A tyrosine on a strand of the small ribosomal subunit protein bS16 from Moorella thermoacetica marks the site considered here. The starting antibody Fv lays two light-chain loops against it, while the heavy chain reaches along the same strand and onto a nearby helix. Acidic and basic side chains surround this patch.

Target sequence: MATKIRLKRMGAKKAPFYRLVVADSRSPRDGRVVEEIGYYNPVKQPVEIKVDEEKALHWLTTGAQPSETVRALLKKAGVWQKYIAAREAK

Starting Fv: VH: QITLKESGPTLVKPTQTLTLTCSFSGFSLSTPGVQVGWIRQPPGKALEWLALIYSNGRKSHTTSLKTRLTISKDTSKNQVVLTMTNMDPVDTATYYCARIDYRSSGSYRGVDIWGQGTTVTVSS VL: ELVLTQPPSVSAAPGQKVTISCSGSSSKVGNLSISWYQQLPGTAPKLLIYDDDRRPSGIPDRFSGSKSGTSATLGITGLQTGDEADYYCGTYDYDISLEVFGGGTELTVL

The predicted pose of the binder on its target:
């Protein structure tokens, strides 16, 4: 089963807002969401990024594949670096 | 039809360990996006999450009670078990089994199915 | 830690409209999905509203939800005596990986 971490758009047309979600990408309907792990508010200054670190690390270490945008957000939040450290300690 | 039912003692003495079992039917905890856990409500007071177990075995516990709580599951029996050590009269409450299911909405839905609750009194 | 504040009680006459507020202790509550629960006397809570304004199947449209800034509102129109209950808001707290609830609001239908 292919598991992805992607953005889900929420906000109004002129005020984009995103949830970071874990989804099973094998469904023809764009995959079902399994969990929410954070949010991204790009219209705030500075931009707001919130990640549930424990959830994110769990999914990353069990093979979930983040989109390029999510990977960048995880790096900015410091979570990607913790994942790399945990993976390399194995 | 989906049901959750709590079972366990209704009276516990201070310092004893409480063990509560949630038996459920109509769904499987092995289904991705499904979570089951425990919420309590002291008499006349607000709801409080205690612990939650995910389909993949991951767990969350309320920080203030983390050292007193253990949550586990038996997927083959459709059960989730809560253990709470060192009970005190302030822990007197109604304890609810609760389900969260992300699959249907793609966003946080809160608790979509509640058990009827079991009242636990802690008294010497 | 995130705190959700509700008025302890509200009241209105049958047939009227009432609103119940839920205010967050953090400006970031505007980024969070708000749920509402109804707890009739002597019963378990029931989900009324999720994701700020969505109703589960079986919840009549006289129950509505909205959110603005750090505050969410439950609206109930056409009040009935059977609506007398405690109402709770809730939201997921990403720092503790659990939902937090408001203190609850007792609705009296006069």
């Amino acid at each position: 089963m292919a598991t992805k971490i992607r953005l889900k758009r929420m906000g109004a047309k002129k005020a984009p807002f995103y949830r970071l979600v874990v989804a099973d990408s094998r469904s023809p309907r764009d995959g079902r969401v399994v969990e929410e792990i954070g949010y991204y508010n790009p219209v705030k200054q500075p931009v707001e990024i919130k990640v549930d670190e424990e959830k994110a690390l769990h999914w990353l270490t069990t093979g979930a594949q983040p989109s390029e945008t999510v990977r960048a957000l995880l790096k900015k939040a410091g979570v990607w670096q913790k994942y790399i450290a945990a993976r390399e300690a194995k | 039809q989906i049901t959750l039912k709590e079972s366990g003692p209704t009276l516990v003495k201070p310092t004893q360990t409480l063990t509560l079992t949630c038996s459920f039917s109509g769904f499987s905890l092995s289904t991705p996006g499904v979570q089951v856990g425990w919420i309590r409500q002291p008499p006349g007071k607000a709801l409080e999450w205690l612990a939650l177990i995910y389909s993949n075995g991951r767990k969350s516990h309320t920080t203030s009670l983390k050292t007193r709580l253990t949550i586990s599951k038996d997927t083959s029996k459709n059960q989730v078990v809560l253990t709470m050590t060192n009970m005190d009269p302030v822990d007197t409450a109604t304890y609810y089994c609760a389900r969260i299911d992300y699959r249907s909405s793609g966003s946080y839905r809160g608790v979509d199915i509640w058990g009827q609750g079991t009242t636990v009194t802690v008294s010497s | 830690e995130l705190v959700l504040t509700q008025p302890p009680s509200v009241s209105a006459a049958p047939g009227q409209k009432v609103t119940i507020s839920c205010s967050g202790s953090s400006s970031k509550v505007g980024n969070l999905s708000i749920s509402w629960y109804q707890q009739l006397p002597g019963t378990a809570p029931k989900l009324l509203i999720y994701d700020d304004d969505r109703r589960p199947s079986g919840i009549p449209d006289r129950f509505s939800g909205s959110k603005s800034g750090t505050s969410a509102t439950l609206g109930i129109t056409g009040l009935q005596t059977g609506d007398e209950a405690d109402y709770y808001c809730g939201t997921y707290d990403y720092d503790i990986s659990l939902e937090v609830f408001g203190g609850g609001t007792e609705l009296t239908v006069l």

HC and LC denote the binder's heavy and light chains, each numbered sequentially rather than by an antibody convention. Every gain, loss and neutral result below is a computed estimate rather than a measurement, as is every structure. Each design is compared with the baseline, the best variant up to that point.

## Design 1

HC R103→H + LC Y92→D is predicted to leave binding about the same. HC R103 only grazes target R32 and V33, whereas the histidine packs against R32 and hydrogen-bonds to it. The LC aspartate gives up the tyrosine's hydrogen bonds to target D52 and K55 and sits near the like charge of target E36. A gain may be offsetting a loss, and the starting Fv remains the baseline.

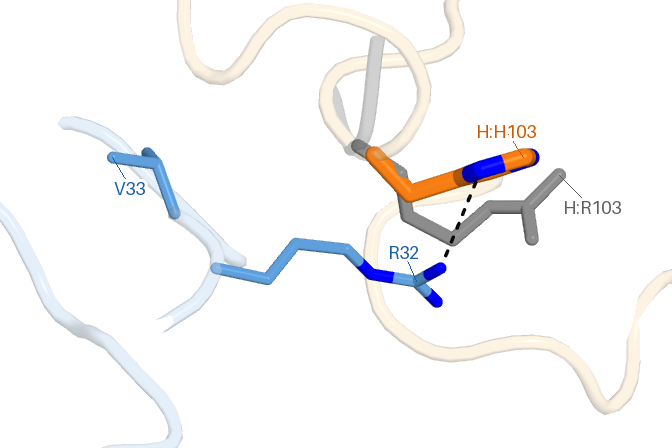
HC R103→H beside target R32 and V33, with the old side chain in gray, the new one in orange and target residues in blue. Dashes in these pictures mark polar contacts in a single prediction; some don't hold up in repeat predictions, and the text doesn't count them.

## Design 2

HC R103→L + HC Y108→L + LC N31→F is predicted to impair binding severely. In the baseline, LC N31 rests on target F17 and Y39 and hydrogen-bonds to N41 and E48, while HC Y108 makes a backbone hydrogen bond to target E36. The mutant cannot be placed reliably on the target. Phenylalanine may be too bulky for the asparagine's partly polar niche, but either leucine could also contribute.

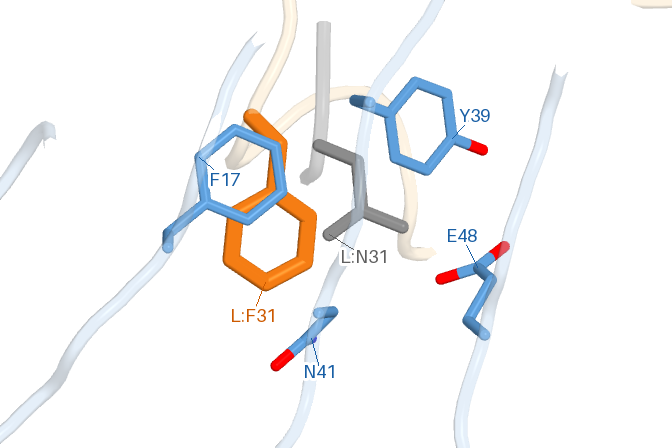
LC N31→F with target F17, Y39, N41 and E48.

## Design 3

HC R109→Y + LC G30→E is predicted to improve binding. Neither original residue has a steady contact with the target. Now the tyrosine packs against target E36 and the glutamate forms a salt bridge with target K44. These additions appear to outweigh the glutamate's closeness to target E48 and a lost backbone hydrogen bond between LC N31 and target R19. Their separate shares are unknown, and both enter the baseline.

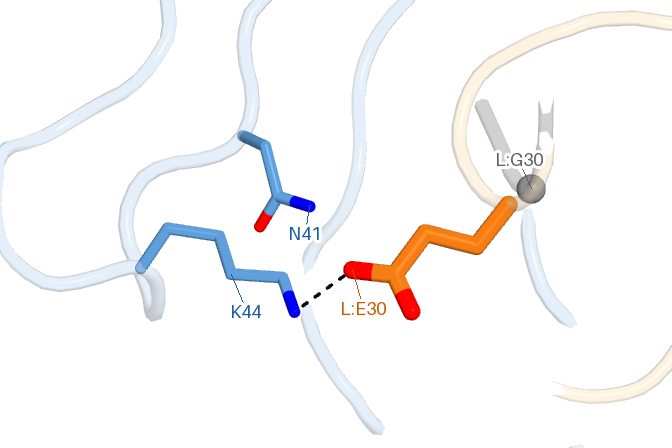
LC G30→E with target N41 and K44.

## Design 4

On its own, LC L32→M is predicted to impair binding. The leucine in CDR-L1 brushes target R19 and Y39, while methionine settles against Y39. Other contacts appear too, including a hydrogen bond from HC Y102 to target K55, so the contacts do not explain the decline. Leucine stays.

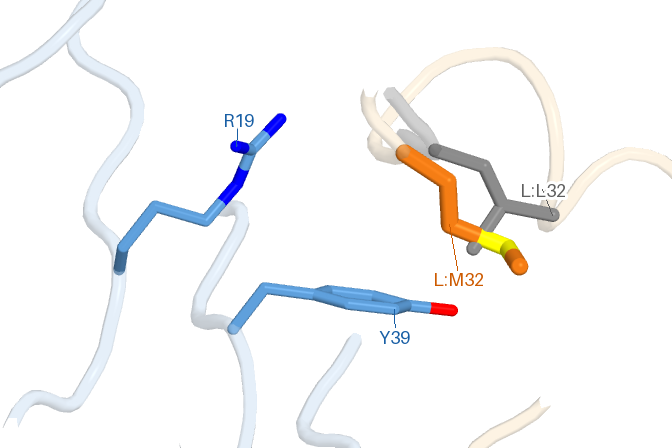
LC L32→M beside target R19 and Y39.

## Design 5

The mutation HC P32→W is predicted to impair binding. Proline in CDR-H1 rests on target V34, and tryptophan extends that contact to M1, T3 and D24. Elsewhere, HC R58 loses its salt bridge to target E35. The large ring, or the loss of proline's rigidity, may disturb the neighboring loop enough to cancel the value of the extra packing. The baseline keeps proline.

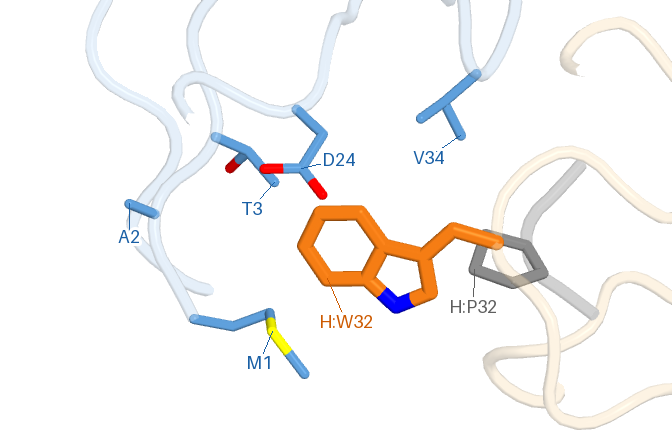
HC P32→W among target M1, A2, T3, D24 and V34.

## Design 6

Together, HC S60→Y + LC K28→N + LC L32→M are predicted to impair binding. The tyrosine reaches target E54 and K55, where serine had no lasting contact, and both LC residues move from glancing contact to packing against target Y39, with the asparagine adding a hydrogen bond. However, the salt bridge from HC R58 to target E35 disappears. Methionine is a plausible culprit given design 4, and the baseline is unchanged.

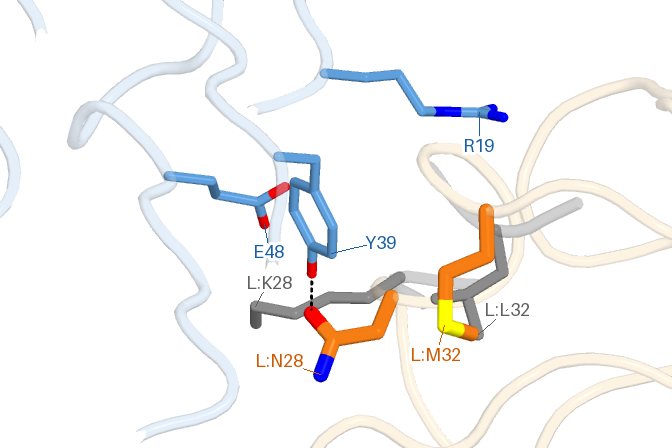
LC K28→N + LC L32→M with target R19, Y39 and E48.

## Design 7

Together, HC G33→W + HC S60→Y + LC K28→N are predicted to improve binding. HC Y60 again lies against target E54 and K55, whose long side chains offer an aromatic ring some nonpolar surface. The tryptophan only skims target V33 and V34, and LC N28 has no steady contact. Nearby, HC Y54 gains hydrogen bonds to target E35 and K55, and HC R58 packs against target W59.

Relative to design 6, this variant both adds tryptophan and retains LC L32, so either difference could account for the reversal. All three mutations are carried forward.

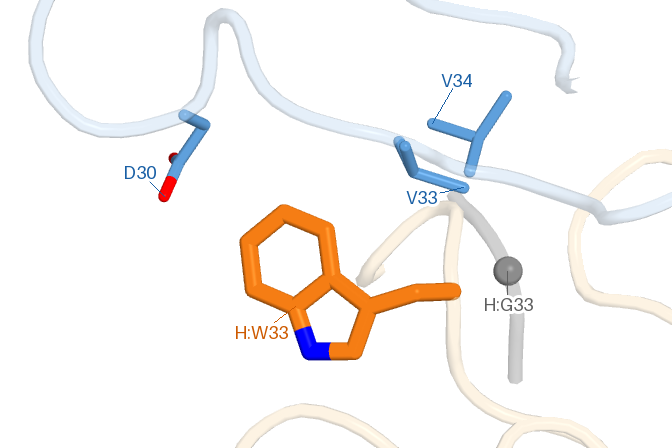
HC G33→W near target D30, V33 and V34.

## Design 8

LC S33→D + LC Y94→V is predicted to impair binding greatly. Aspartate replaces the serine's hydrogen bond to target R19 with salt bridges to K8 and R19. But LC Y94 spans target I37, G38, Y39, K50 and D52, and the much smaller valine reaches only Y39. The pose shifts, and HC Y54 loses its hydrogen bonds. Lost aromatic packing is a likely cause, although the new charge could also pull the binder out of place. Neither mutation is kept.

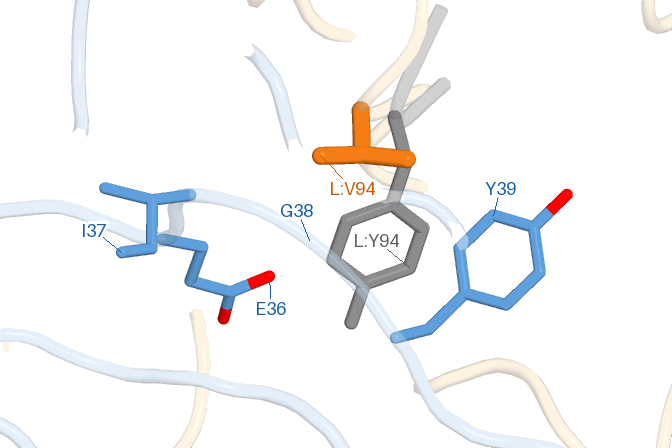
LC Y94→V with target E36, I37, G38 and Y39, the old binder overlaid on the new pose.

## Design 9

Applied to the current baseline, LC L32→M is predicted to impair binding sharply. Here methionine, like leucine, makes only glancing contact with target R19 and Y39. The heavy chain loses some contacts, including HC R58 against target W59, and gains others. Nothing local explains so large an effect, but its direction matches design 4, and leucine stays.

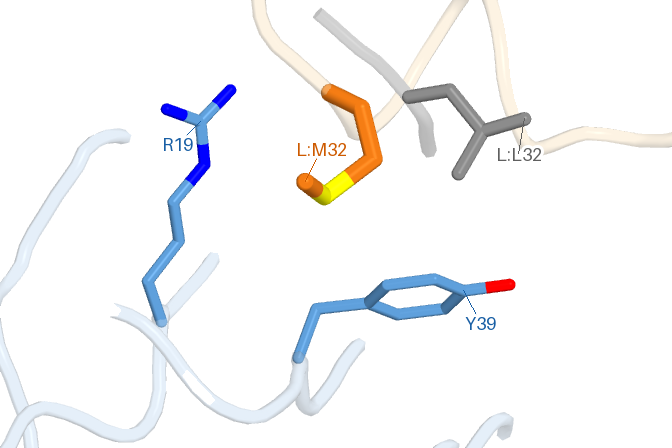
LC L32→M next to target R19 and Y39.

## Design 10

The pair LC N31→F + LC Y92→K is predicted to impair binding severely. No dependable bound structure emerges, so only the old contacts can be read. Phenylalanine cannot reproduce the asparagine's hydrogen bonds to target N41 and E48, and lysine puts a positive charge where tyrosine bonded to target D52 and K55. Design 2 shares both the phenylalanine and the uncertain pose, which casts suspicion on that residue without isolating it.

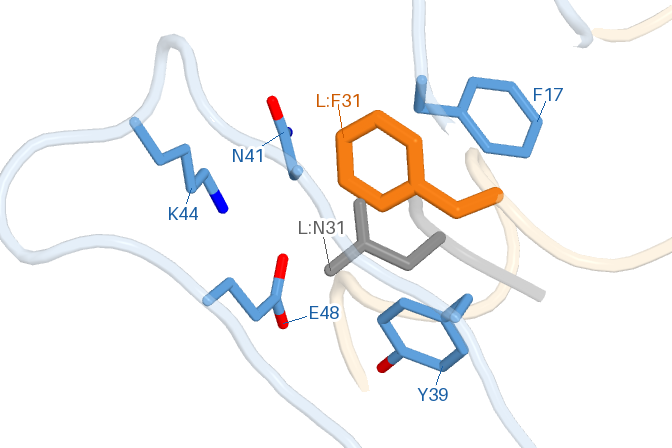
LC N31→F with target F17, Y39, N41, K44 and E48.

## Design 11

The single mutation HC N56→D is predicted to improve binding. This CDR-H2 asparagine lightly touches target H58 and W59, and aspartate just grazes H58, so no new contact accounts for the gain. A negative charge may suit the surroundings of target K55 and H58, or help position HC R58, though both ideas are conjecture. Aspartate joins the baseline.

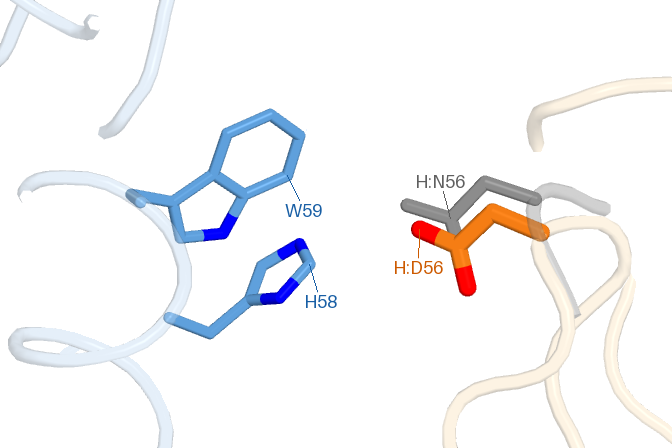
HC N56→D beside target H58 and W59.

## Design 12

HC D56→L + LC N31→M is predicted to impair binding by a wide margin. Leucine remains at the fringe of target H58 but removes the charge just introduced. Methionine keeps the packing against target F17 and Y39 while losing the hydrogen bonds to N41 and E48. HC R58 also loses its hold on target E35 and W59, which would fit a supporting role for HC D56. The two effects cannot be separated, and the baseline stands.

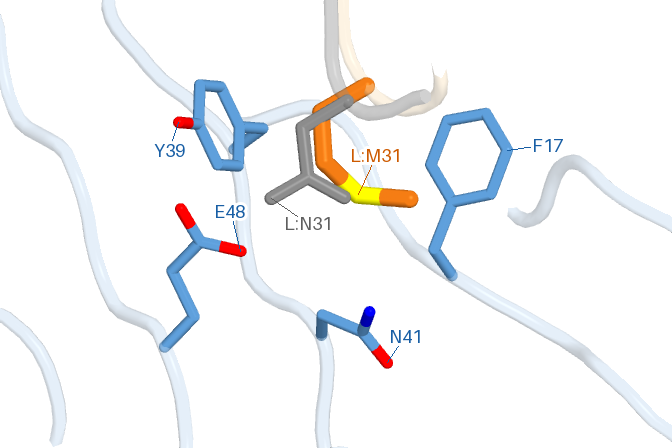
LC N31→M among target F17, Y39, N41 and E48.

## Design 13

With LC N31→L + LC L32→Q, predicted binding is essentially unchanged. Leucine retains the packing against target F17 and Y39 and the backbone hydrogen bond to R19, while glutamine lies more closely against Y39 than its predecessor. The hydrogen bonds to target N41 and E48 go, as does the salt bridge from LC E30 to target K44, but CDR-H3 gains contacts at target V34 and E35. The asparagine's side-chain bonds thus seem dispensable, at least in this combination. Neither mutation is adopted.

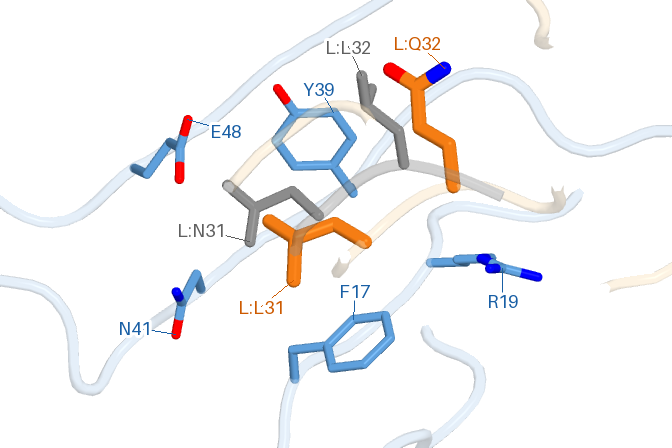
LC N31→L + LC L32→Q with target F17, R19, Y39, N41 and E48.

## Design 14

HC R58→H + LC Y94→R is predicted to impair binding drastically. The modelled complex is too uncertain to assign new contacts. Histidine is shorter than arginine and mostly neutral, so it probably cannot keep the salt bridge to target E35. The new LC arginine replaces a broadly packed ring with a positive charge near target K50. Either change could be costly, and both are dropped.

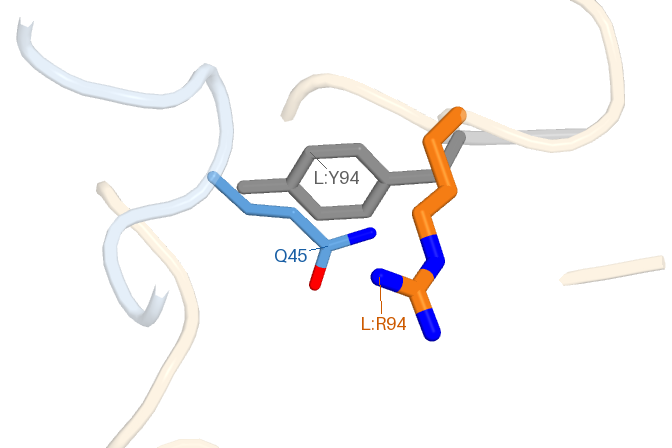
LC Y94→R with target Q45, the old binder overlaid on the new pose.

## Design 15

Combining HC W33→G + LC L32→M + LC Y92→K is predicted to impair binding heavily. Lysine trades the tyrosine's hydrogen bonds to target D52 and K55 for one to the backbone of E36, and faces possible repulsion from K55. Methionine, already unfavorable alone, packs against target Y39. HC W33 has no steady contact in this baseline and glycine only brushes the target, so any cost of that reversion may lie in loop shape. The baseline is retained.

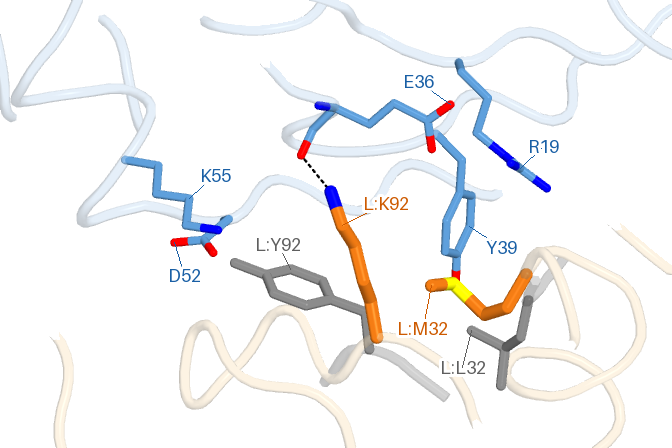
LC Y92→K + LC L32→M with target R19, E36, Y39, D52 and K55.

## Design 16

By itself, LC S97→K is predicted to impair binding strongly. Serine hydrogen-bonds to target D52, whereas lysine forms salt bridges with D52 and E54 and also packs against K55. Meanwhile, HC Y60 loses its packing against target E54, and HC Y102 its hydrogen bond to the backbone of target V33. The long side chain may crowd an already occupied helix face, and its salt bridges may not repay the cost of stripping water from the charges. Serine stays.

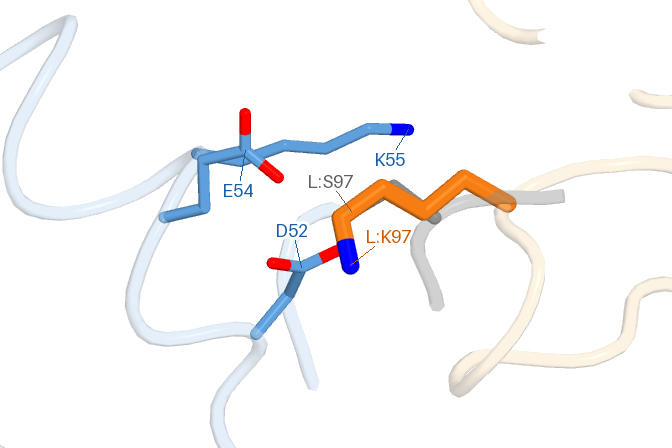
LC S97→K beside target D52, E54 and K55.

## The overall best

Design 11 ranks highest and is predicted to bind far better than the starting Fv, with a confidently modelled interface. It carries HC G33→W + HC N56→D + HC S60→Y + HC R109→Y + LC K28→N + LC G30→E.

Final Fv: VH: QITLKESGPTLVKPTQTLTLTCSFSGFSLSTPWVQVGWIRQPPGKALEWLALIYSDGRKYHTTSLKTRLTISKDTSKNQVVLTMTNMDPVDTATYYCARIDYRSSGSYYGVDIWGQGTTVTVSS VL: ELVLTQPPSVSAAPGQKVTISCSGSSSNVENLSISWYQQLPGTAPKLLIYDDDRRPSGIPDRFSGSKSGTSATLGITGLQTGDEADYYCGTYDYDISLEVFGGGTELTVL

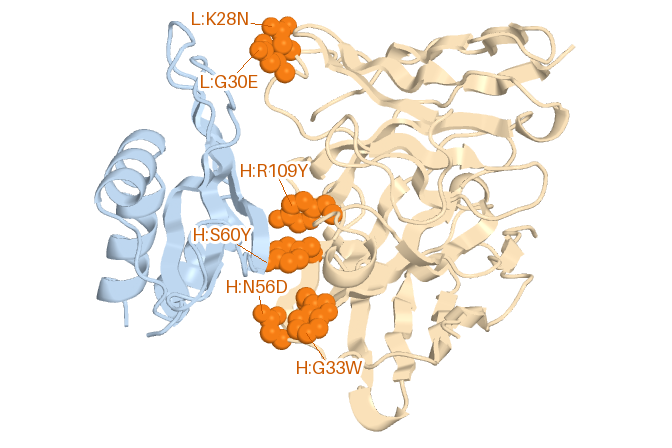
The whole final complex, with the target in pale blue, the binder in pale orange and side chains that differ from the start as orange spheres.

## What this target wants

On the light chain, the predictions favor a broad aromatic side chain at LC 94, covering target I37 to Y39, K50 and D52. Around it, LC D95 pairs with target K50, while LC Y92 and the small, polar LC S97 hydrogen-bond to target D52. LC 31 suits a compact residue against target F17 and Y39: asparagine adds hydrogen bonds, though leucine is tolerated alongside LC Q32. An acid at LC 30 can reach target K44.

On the heavy chain, the favored arrangement has HC Y54 bonding to target E35 and K55, HC R58 bridging to target E35, and HC Y60 lying on the helix. HC Y102, Y108 and Y109 engage target V33 and E36. Aspartate is preferred at HC 56 despite little direct contact, and it is the only gain traced to a single mutation.

The predictions argue most directly against methionine at LC 32, lysine at LC 97 and tryptophan at HC 32, each unfavorable alone even where it adds contacts. Phenylalanine or methionine at LC 31, lysine at LC 92, and replacement of LC Y94 or HC R58 also look risky, although that evidence comes only from combined mutations.